Researcher: The target is the PaaI family thioesterase from Cloacibacillus evryensis, and the binder is an antibody Fv. Residues are numbered sequentially along each chain shown.
Target sequence: MAEAKKLNSWCFVCGAENPQGLHIKKLRTEHGCRCDFTVERGWCGYAGILHGGIHAAILDEIMGDAVNDRLKTAVTLDMTIRYISPGREGMALVCEGEVASVSGRRAKARGTIREAATGKLISEATGHYLRVDVENLKERADGQDAAGI
Starting binder, heavy chain then light chain: VH: EVQLQESGPSLVKPSQTLSLTCSVTGDSVTSNVWSWIRKFPGNKLEYMGYINSSGSTYYHPSLKSRISITRDTSKNQHYLQLSSVTTEDTATYYCANLYRPYWGEGTLVTVSA VL: DIVLTQSPATLSVTPGDSVSLSCRASQSINKFLHWYQQKSHESPRLLIKYASTLESGIPSRFSGSGSGTDFTLSINSVETEDFGMYFCQQIDEPPVTFGGGTKLEIK

This is the structural model for those sequences.
């Protein structure tokens, strides 16, 4: 479940209050998390091609949400992305993420971005995540008002 | 395991609306992208369109004026409607997900006077 | 729409033969081509994805090659369960399109 993230209003990917954010709507699936989105001009680099960093942000968010069903609150340790075909302005895309394995406080996840109308793989990722203790985050935040990770 | 099963009339008269149901088991109709594909006599396959998890649809341009894909989340079903059919719409109709992929068993619909 | 032309339309062989089926695209589709098998009264079965990647559970006697406009499905030593229809499918651009099929039949 993604309930541990219910007040993350400033998330770059999904936060409703972040005026610089992507405002992606996330959906829970039986196997993890997904989102549907259309590539916007403001997310593109040159030639109307979806910026590689936007692939990364969306993939990390969706895989992280899938992991949070298992670990409550986790941070990203690493992520590997393969870019297979360009995402272009106006394309309807779908991102899916699921947990690959869980071991202790760690989880591995995988994610894909595909073109909705064809199923063509646009990019894919694997990620490694680590559970963080909410009480430890609160103790540090109380002393410094630090932004959470 | 995901299973897809098409159902509906096997015979439809010209000018009527063809209506088919896809029943989904092993997954939620709101958790995936579900497509309709048909195979004509002579083995030509034609992609017809999809409904995605948010309920948005895509239709092949050649069918856009006649096709509707909808869903009923409480029954875990999605539906194809194709209006104003002619004998050229005689085909085996499949519901599918093209990502994994999953295909239904197909249902033959004959359009005949 | 991208047209896929499969040849031959019918291929008659004896079990044990090795065969190749051709699919040609009307424009470059890079590697974005899948191969399906369909036997009588069954739904299509994915064999090869992205031109050359064997789908899990498919026997290794199946292989795919090609890119751009010309693609080949190869079956090394055809077995009796391999007879049926074979379709290529392009997924490079919407709408998804399919070839007309090759019927593999016993000689």
């Amino acid at each position: 479940m993604a309930e541990a993230k219910k007040l993350n209003s400033w998330c770059f990917v999904c936060g409703a209050e972040n005026p610089q954010g992507l405002h992606i709507k996330k959906l829970r699936t039986e196997h993890g998390c997904r989102c549907d989105f259309t590539v916007e001009r403001g997310w593109c680099g040159y030639a109307g091609i979806l910026h590689g960093g936007i692939h990364a942000a969306i993939l990390d968010e969706i895989m992280g949400d899938a992991v949070n069903d298992r670990l409550k609150t986790a941070v990203t340790l690493d992520m590997t992305i393969r870019y297979i075909s360009p995402g272009r302005e106006g394309m309807a895309l779908v991102c899916e993420g699921e947990v690959a394995s869980v071991s202790g406080r760690r989880a591995k996840a995988r994610g894909t971005i595909r073109e909705a109308a064809t199923g063509k793989l646009i990019s894919e990722a694997t990620g490694h995540y680590l559970r963080v203790d909410v009480e430890n985050l609160k103790e540090r935040a109380d002393g410094q008002d630090a932004a959470g990770i | 395991e995901v299973q897809l099963q098409e159902s509906g009339p096997s015979l439809v008269k010209p000018s009527q609306t063809l209506s088919l149901t896809c029943s989904v088991t092993g997954d939620s109709v709101t958790s995936n992208v579900w497509s309709w594909i048909r195979k004509f006599p002579g083995n030509k396959l034609e992609y017809m369109g999809y409904i995605n998890s948010s309920g948005s649809t895509y239709y092949h341009p050649s069918l856009k004026s006649r096709i509707s894909i909808t869903r009923d989340t409480s029954k875990n079903q999605h539906y194809l409607q194709l209006s104003s059919v002619t004998t050229e719409d005689t085909a085996t109709y499949y519901c599918a997900n093209l990502y994994r992929p999953y295909w239904g068993e197909g249902t033959l619909v004959t359009v005949s006077a | 729409d991208i047209v896929l032309t499969q040849s031959p339309a019918t291929l008659s062989v004896t079990p044990g033969d090795s065969v190749s089926l051709s699919c040609r695209a009307s424009q470059s589709i890079n590697k974005f081509l899948h191969w399906y098998q369909q036997k009588s009264h069954e739904s299509p079965r994915l064999l090869i994805k992205y031109a050359s990647t064997l789908e899990s559970g498919i026997p290794s006697r199946f292989s795919g090659s090609g890119s751009g406009t010309d693609f080949t499905l190869s079956i090394n030593s055809v077995e009796t369960e391999d007879f049926g229809m074979y379709f290529c499918q392009q997924i490079d651009e919407p709408p998804v399109t399919f070839g007309g099929g090759t019927k593999l039949e016993i000689k």
Every structure and every outcome discussed here is a model's prediction; none of it has been measured in an experiment.

Researcher: The first trial is heavy-chain S31→Y, in CDR-H1, with the starting design as the template. What does S31 do, and how does the mutation affect the binder's affinity for the target?

Modeller: S31 sits against target T29, and its backbone hydrogen-bonds to target R34. With tyrosine, affinity is predicted to decrease, so the template stays as it is. The modelled contacts don't explain this: Y31 keeps both of those interactions and adds R28, while heavy-chain N52 gains contact with target D36.

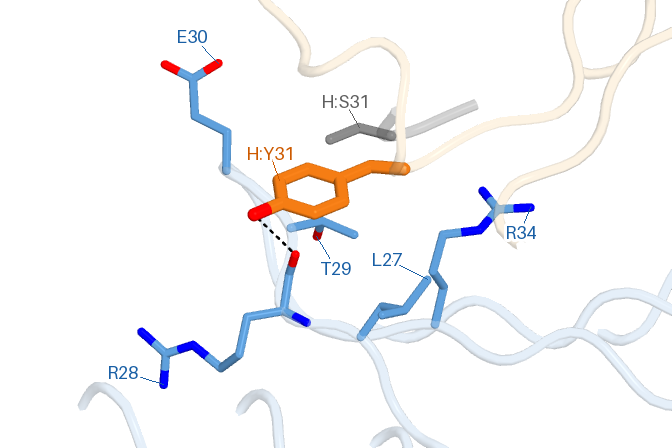
Heavy-chain S31→Y, with the old side chain in gray, the new one in orange and target residues, including R28, T29 and R34, in blue. The close-ups each come from a single predicted structure, whose polar contacts are dashed; a bond that most other predictions lack is treated as absent in the text.

Researcher: Next is light-chain F32→E, in CDR-L1. Does this variant bind the target less or more avidly than the template?

Modeller: F32 lays its aromatic ring against target I84, S85 and K120. The glutamate variant is predicted to bind far less avidly, and the template is kept. The model can't place this variant reliably, so there are no new contacts to read. A plausible reason is that glutamate gives up the broad aromatic surface and puts a charge beside the greasy I84; having K120 nearby doesn't appear to make up for that.

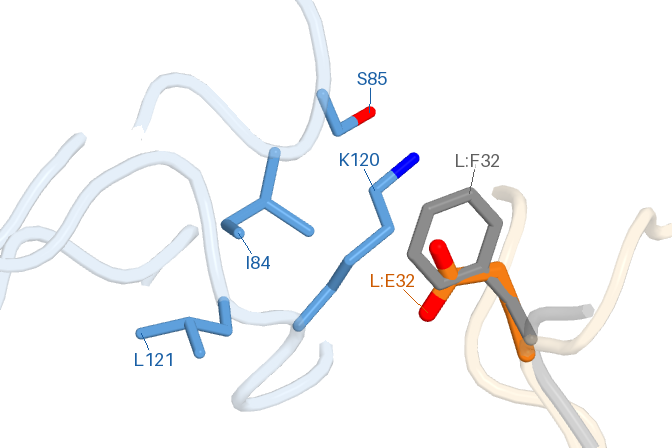
Light-chain F32→E, shown with target I84, S85, K120 and L121.

Researcher: Now heavy-chain Y50→D, in CDR-H2. Does it compromise binding relative to the template?

Modeller: Y50 rests on two small target residues, A116 and A117. Yes, the prediction is that aspartate compromises binding severely, so Y50 stays. Again the model finds no dependable placement for the variant. The likely problem is that a short, charged side chain can't replace a large aromatic one over nonpolar alanines.

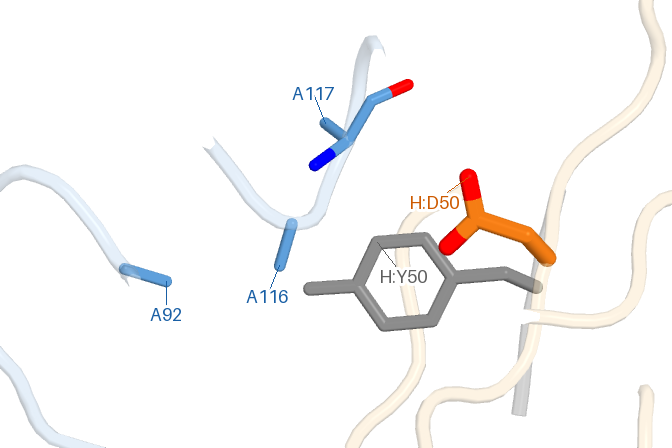
Heavy-chain Y50→D, laid onto the earlier design's pose, near target A92, A116 and A117.

Researcher: Staying in CDR-H2, the next trial is heavy-chain S54→N. What happens to affinity?

Modeller: S54 makes only slight contact with target D36. No discernible effect on affinity is predicted, and the template is unchanged. N54 touches D36 just as lightly. Both side chains are polar and uncharged, which probably makes them interchangeable here.

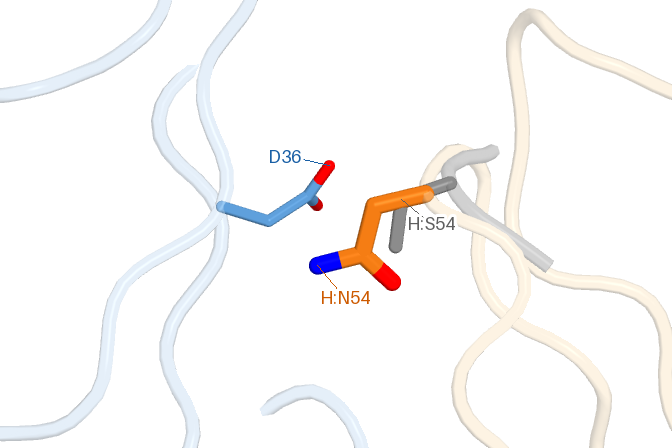
Heavy-chain S54→N beside target D36.

Researcher: Back in CDR-H1, take heavy-chain V33→T. Less avid than the template, or more?

Modeller: V33 only grazes target R34 and A116. The threonine variant is predicted to bind more avidly, so T33 is carried forward in a new template. T33 forms a hydrogen bond with R34, although the backbone hydrogen bond from heavy-chain S31 to the same arginine disappears. The inference is that a polar side chain of similar size suits R34 better than a purely greasy one.

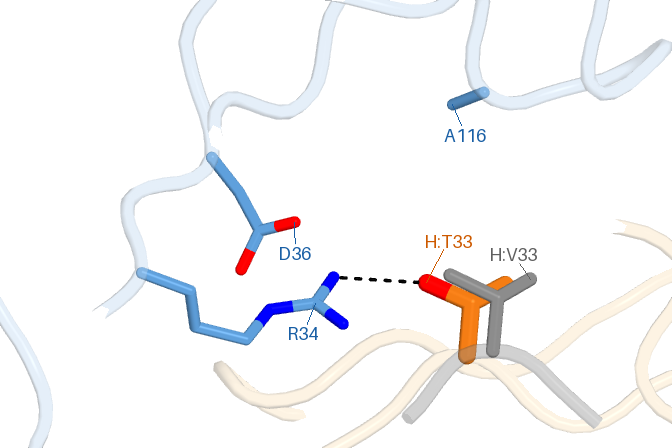
Heavy-chain V33→T, with target R34, D36 and A116.

Researcher: With T33 in place, consider heavy-chain T30→I, also in CDR-H1. Does it compromise binding?

Modeller: T30 lies at the margin, with a faint contact to target L27. No, the variant is predicted to match the template, which is retained. I30 has the same faint contact. Its extra greasy surface seems to find too little of the target to matter.

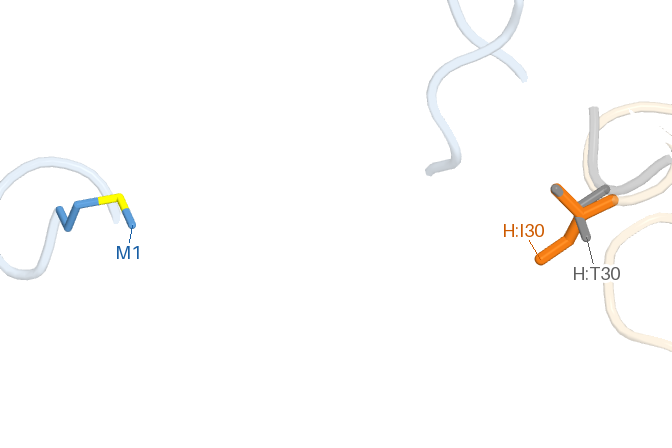
Heavy-chain T30→I, with target M1 the only target residue drawn.

Researcher: Moving to CDR-L3, the trial is light-chain P94→E. How does affinity respond?

Modeller: P94 nestles against target E115, A117 and T118. Affinity is predicted to decrease, and P94 is kept. E94 brings a negative charge close to the negative E115, and the whole binder shifts in the model. Heavy-chain Y50 loses A116, T33 swaps its hydrogen bond to R34 for contact with A117, and S31 gives up T29 but regains its backbone hydrogen bond to R34. Heavy-chain Y99 also gains a hydrogen bond to target E96. Repulsion between like charges is the probable cause, and the new contacts don't seem to compensate.

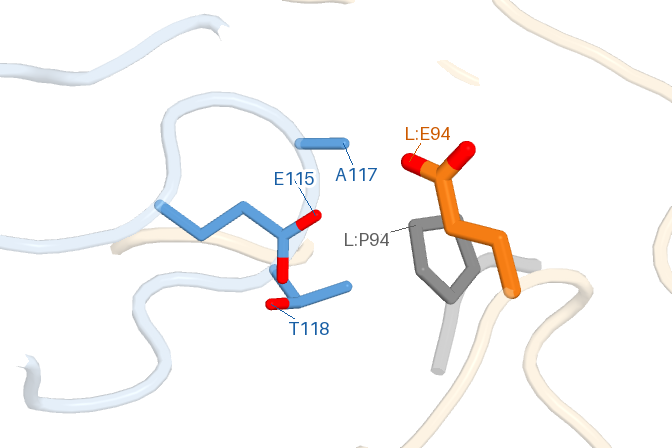
Light-chain P94→E, with target E115, A117 and T118.

Researcher: Next is heavy-chain Y99→H, in CDR-H3. Does it bind more or less avidly than the template?

Modeller: Y99 is a hub: it touches target V94, R114, A116 and G119, and its side chain hydrogen-bonds to the backbone of A116. The histidine variant is predicted to bind more avidly, so H99 joins T33 in the template. H99 preserves every one of those contacts. Around it, heavy-chain S31 recovers its backbone hydrogen bond to R34, N52 gains a hydrogen bond to R34, and S53 gains one from its backbone to D36. Light-chain Y50 loses its packing against L121. Histidine is smaller than tyrosine but still aromatic and polar, which may let it keep this role while its neighbours settle closer to the target.

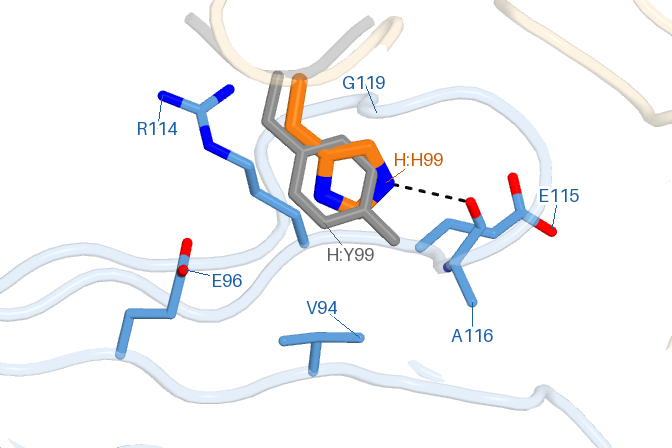
Heavy-chain Y99→H among target V94, E96, R114, E115, A116 and G119.

Researcher: On that template, try heavy-chain N32→E, in CDR-H1. Does the mutation compromise binding?

Modeller: N32 has only marginal contact with target R34 and E96. No, it's predicted to match the template, which stands. E32 ends up near E96, a pairing of like charges that would normally be unwelcome. Perhaps the nearby positive R34 offsets it, but the contacts don't settle the point.

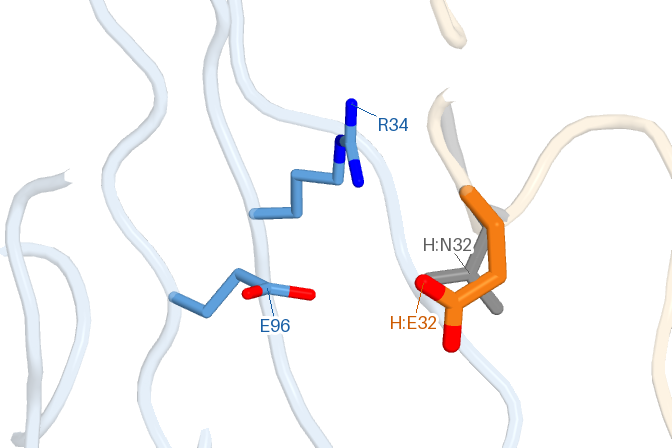
Heavy-chain N32→E, between target R34 and E96.

Researcher: Light-chain position 94 again, this time P94→M. What is the effect on affinity?

Modeller: P94 still covers target E115, A117 and T118. Affinity is predicted to fall sharply, and proline remains. M94 keeps E115 and A117 but loses T118. Elsewhere, heavy-chain Y50 loses A116, S31 loses T29, and T33 trades its hydrogen bond to R34 for contact with A116 and A117. Light-chain Y50 gains a hydrogen bond to the backbone of G119. Methionine carries no charge, so repulsion can't be the whole story at this position; its longer, more flexible side chain may simply fit less well than compact proline.

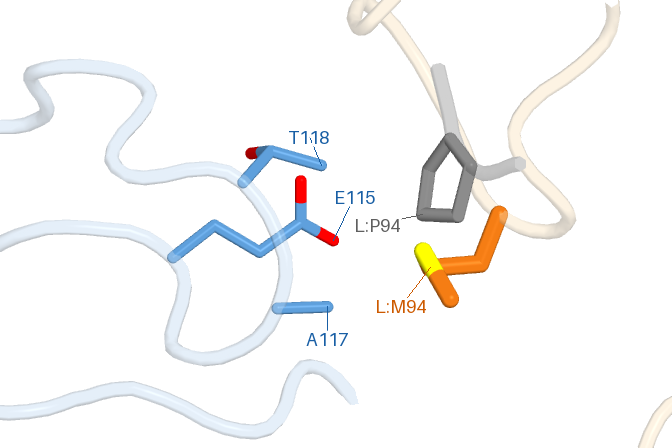
Light-chain P94→M, with target E115, A117 and T118.

Researcher: Heavy-chain S31→Y returns, now on the template with T33 and H99. Is this variant more or less avid?

Modeller: S31 is again against T29, with its backbone hydrogen-bonded to R34. This time the variant is predicted to bind about as avidly as the template, which doesn't change. Y31 keeps both interactions and reaches R28, and heavy-chain H99 gains a hydrogen bond to the backbone of target E115. So the predicted penalty seen on the starting design is absent in this context, yet the added contact still brings no predicted benefit. The contacts don't show why.

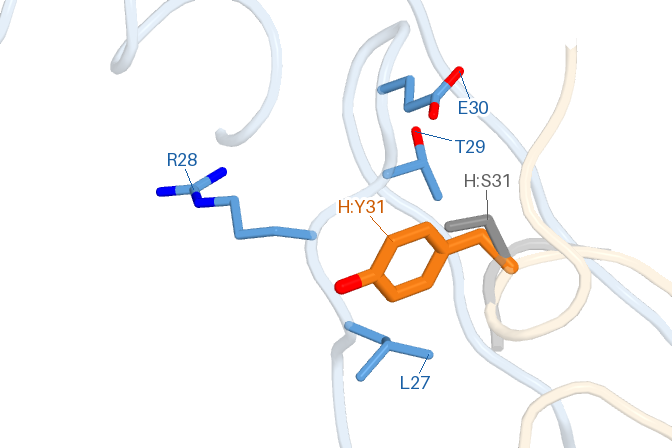
Heavy-chain S31→Y on the later template, with target L27, R28, T29 and E30.

Researcher: And heavy-chain T30→S, next door? Does it compromise binding?

Modeller: In this template T30 has no steady contact with the target. No, serine is predicted to match it, and the template is kept. S30 brushes L27, while heavy-chain S54 loses a hydrogen bond to D36. Swapping one small polar residue for another at the margin would be expected to change little.

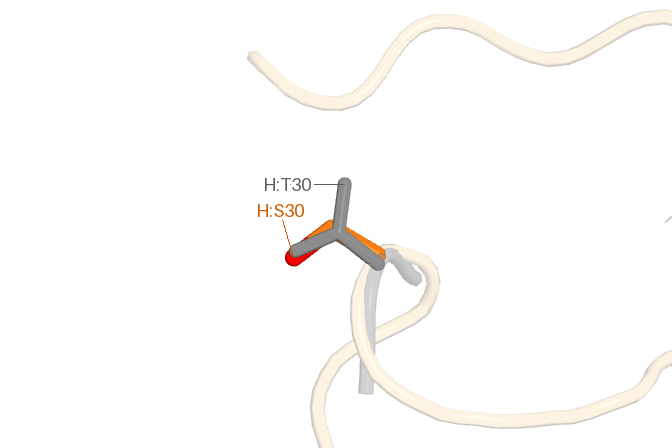
Heavy-chain T30→S, with no target residue close enough to be drawn.

Researcher: Heavy-chain Y50 comes up once more, as Y50→W. How does affinity change?

Modeller: Y50 still sits over target A116 and A117. A large drop in affinity is predicted, so tyrosine stays. The model can't settle on a trustworthy placement for W50, which leaves no contacts to compare. Tryptophan is aromatic too, so aromatic character alone evidently isn't enough in the model; its greater bulk may be too much here.

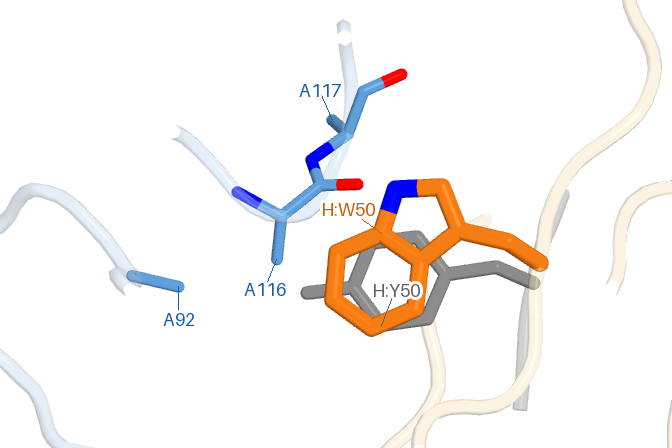
Heavy-chain Y50→W, laid onto the earlier design's pose, near target A92, A116 and A117.

Researcher: On the other chain, light-chain Y50→D, in CDR-L2. Less avid or more?

Modeller: Light-chain Y50 hydrogen-bonds through its side chain to target R114 and to the backbone of L121. The aspartate variant is predicted to bind less avidly, and the template holds. D50 has no steady contact with the target, and heavy-chain S54 also loses its contacts with D36. Aspartate's charge could in principle attract R114, but its side chain is much shorter and probably falls short.

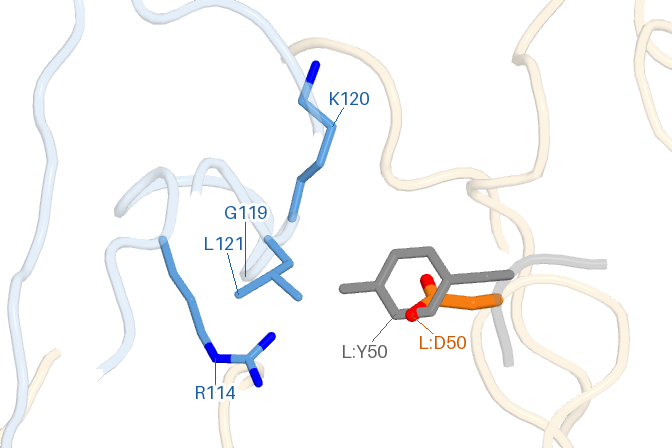
Light-chain Y50→D, with target R114, G119, K120 and L121.

Researcher: The last trial is light-chain D92→Y, in CDR-L3. Does it compromise binding?

Modeller: D92 forms a salt bridge with target K120, and its backbone hydrogen-bonds to the same lysine. Yes, the mutation is predicted to compromise binding badly, so D92 stays. The variant has no reliable modelled placement. Losing the negative charge that pairs with K120 is the likeliest reason.

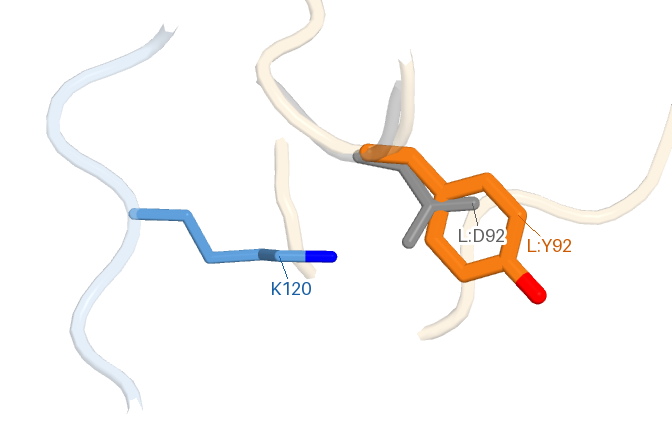
Light-chain D92→Y, laid onto the earlier design's pose, beside target K120.

Researcher: Which design is the overall best, then?

Modeller: The one carrying heavy-chain V33→T + Y99→H. It's predicted to bind far better than the starting design.
Final binder, heavy chain then light chain: VH: EVQLQESGPSLVKPSQTLSLTCSVTGDSVTSNTWSWIRKFPGNKLEYMGYINSSGSTYYHPSLKSRISITRDTSKNQHYLQLSSVTTEDTATYYCANLHRPYWGEGTLVTVSA VL: DIVLTQSPATLSVTPGDSVSLSCRASQSINKFLHWYQQKSHESPRLLIKYASTLESGIPSRFSGSGSGTDFTLSINSVETEDFGMYFCQQIDEPPVTFGGGTKLEIK

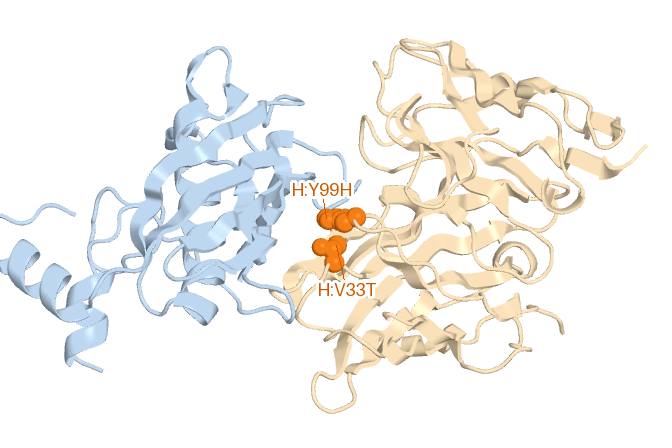
The whole final complex, with the target in pale blue, the binder in pale orange and the side chains that differ from the start as orange spheres.

Researcher: What does this target want from a binder?

Modeller: The predictions favor a polar heavy-chain patch facing R34 and D36: T33, N52, S53 and S54 all hydrogen-bond there in the final model. S54 tolerates asparagine, at least in the starting design. Heavy-chain position 99 should be aromatic and able to hydrogen-bond, with histidine preferred over tyrosine.

Over A116 and A117, keep heavy-chain Y50, since both a small acid and a larger aromatic are predicted to fail badly. On the light chain, the predictions favor an aromatic F32 against S85 and K120, Y50 to reach R114 and L121, and a negative D92 to pair with K120. Keep P94 compact: both replacements lose T118 and disturb the heavy chain's contacts, whether or not they add a charge.

Avoid placing acids at light-chain 32, 50 or 94, or at heavy-chain 50. The rim of CDR-H1, positions 30 and 32, appears forgiving but offers no predicted gain from the mutations tried. Position 31 depends on context, as tyrosine there is predicted to hurt the starting design but not the later one.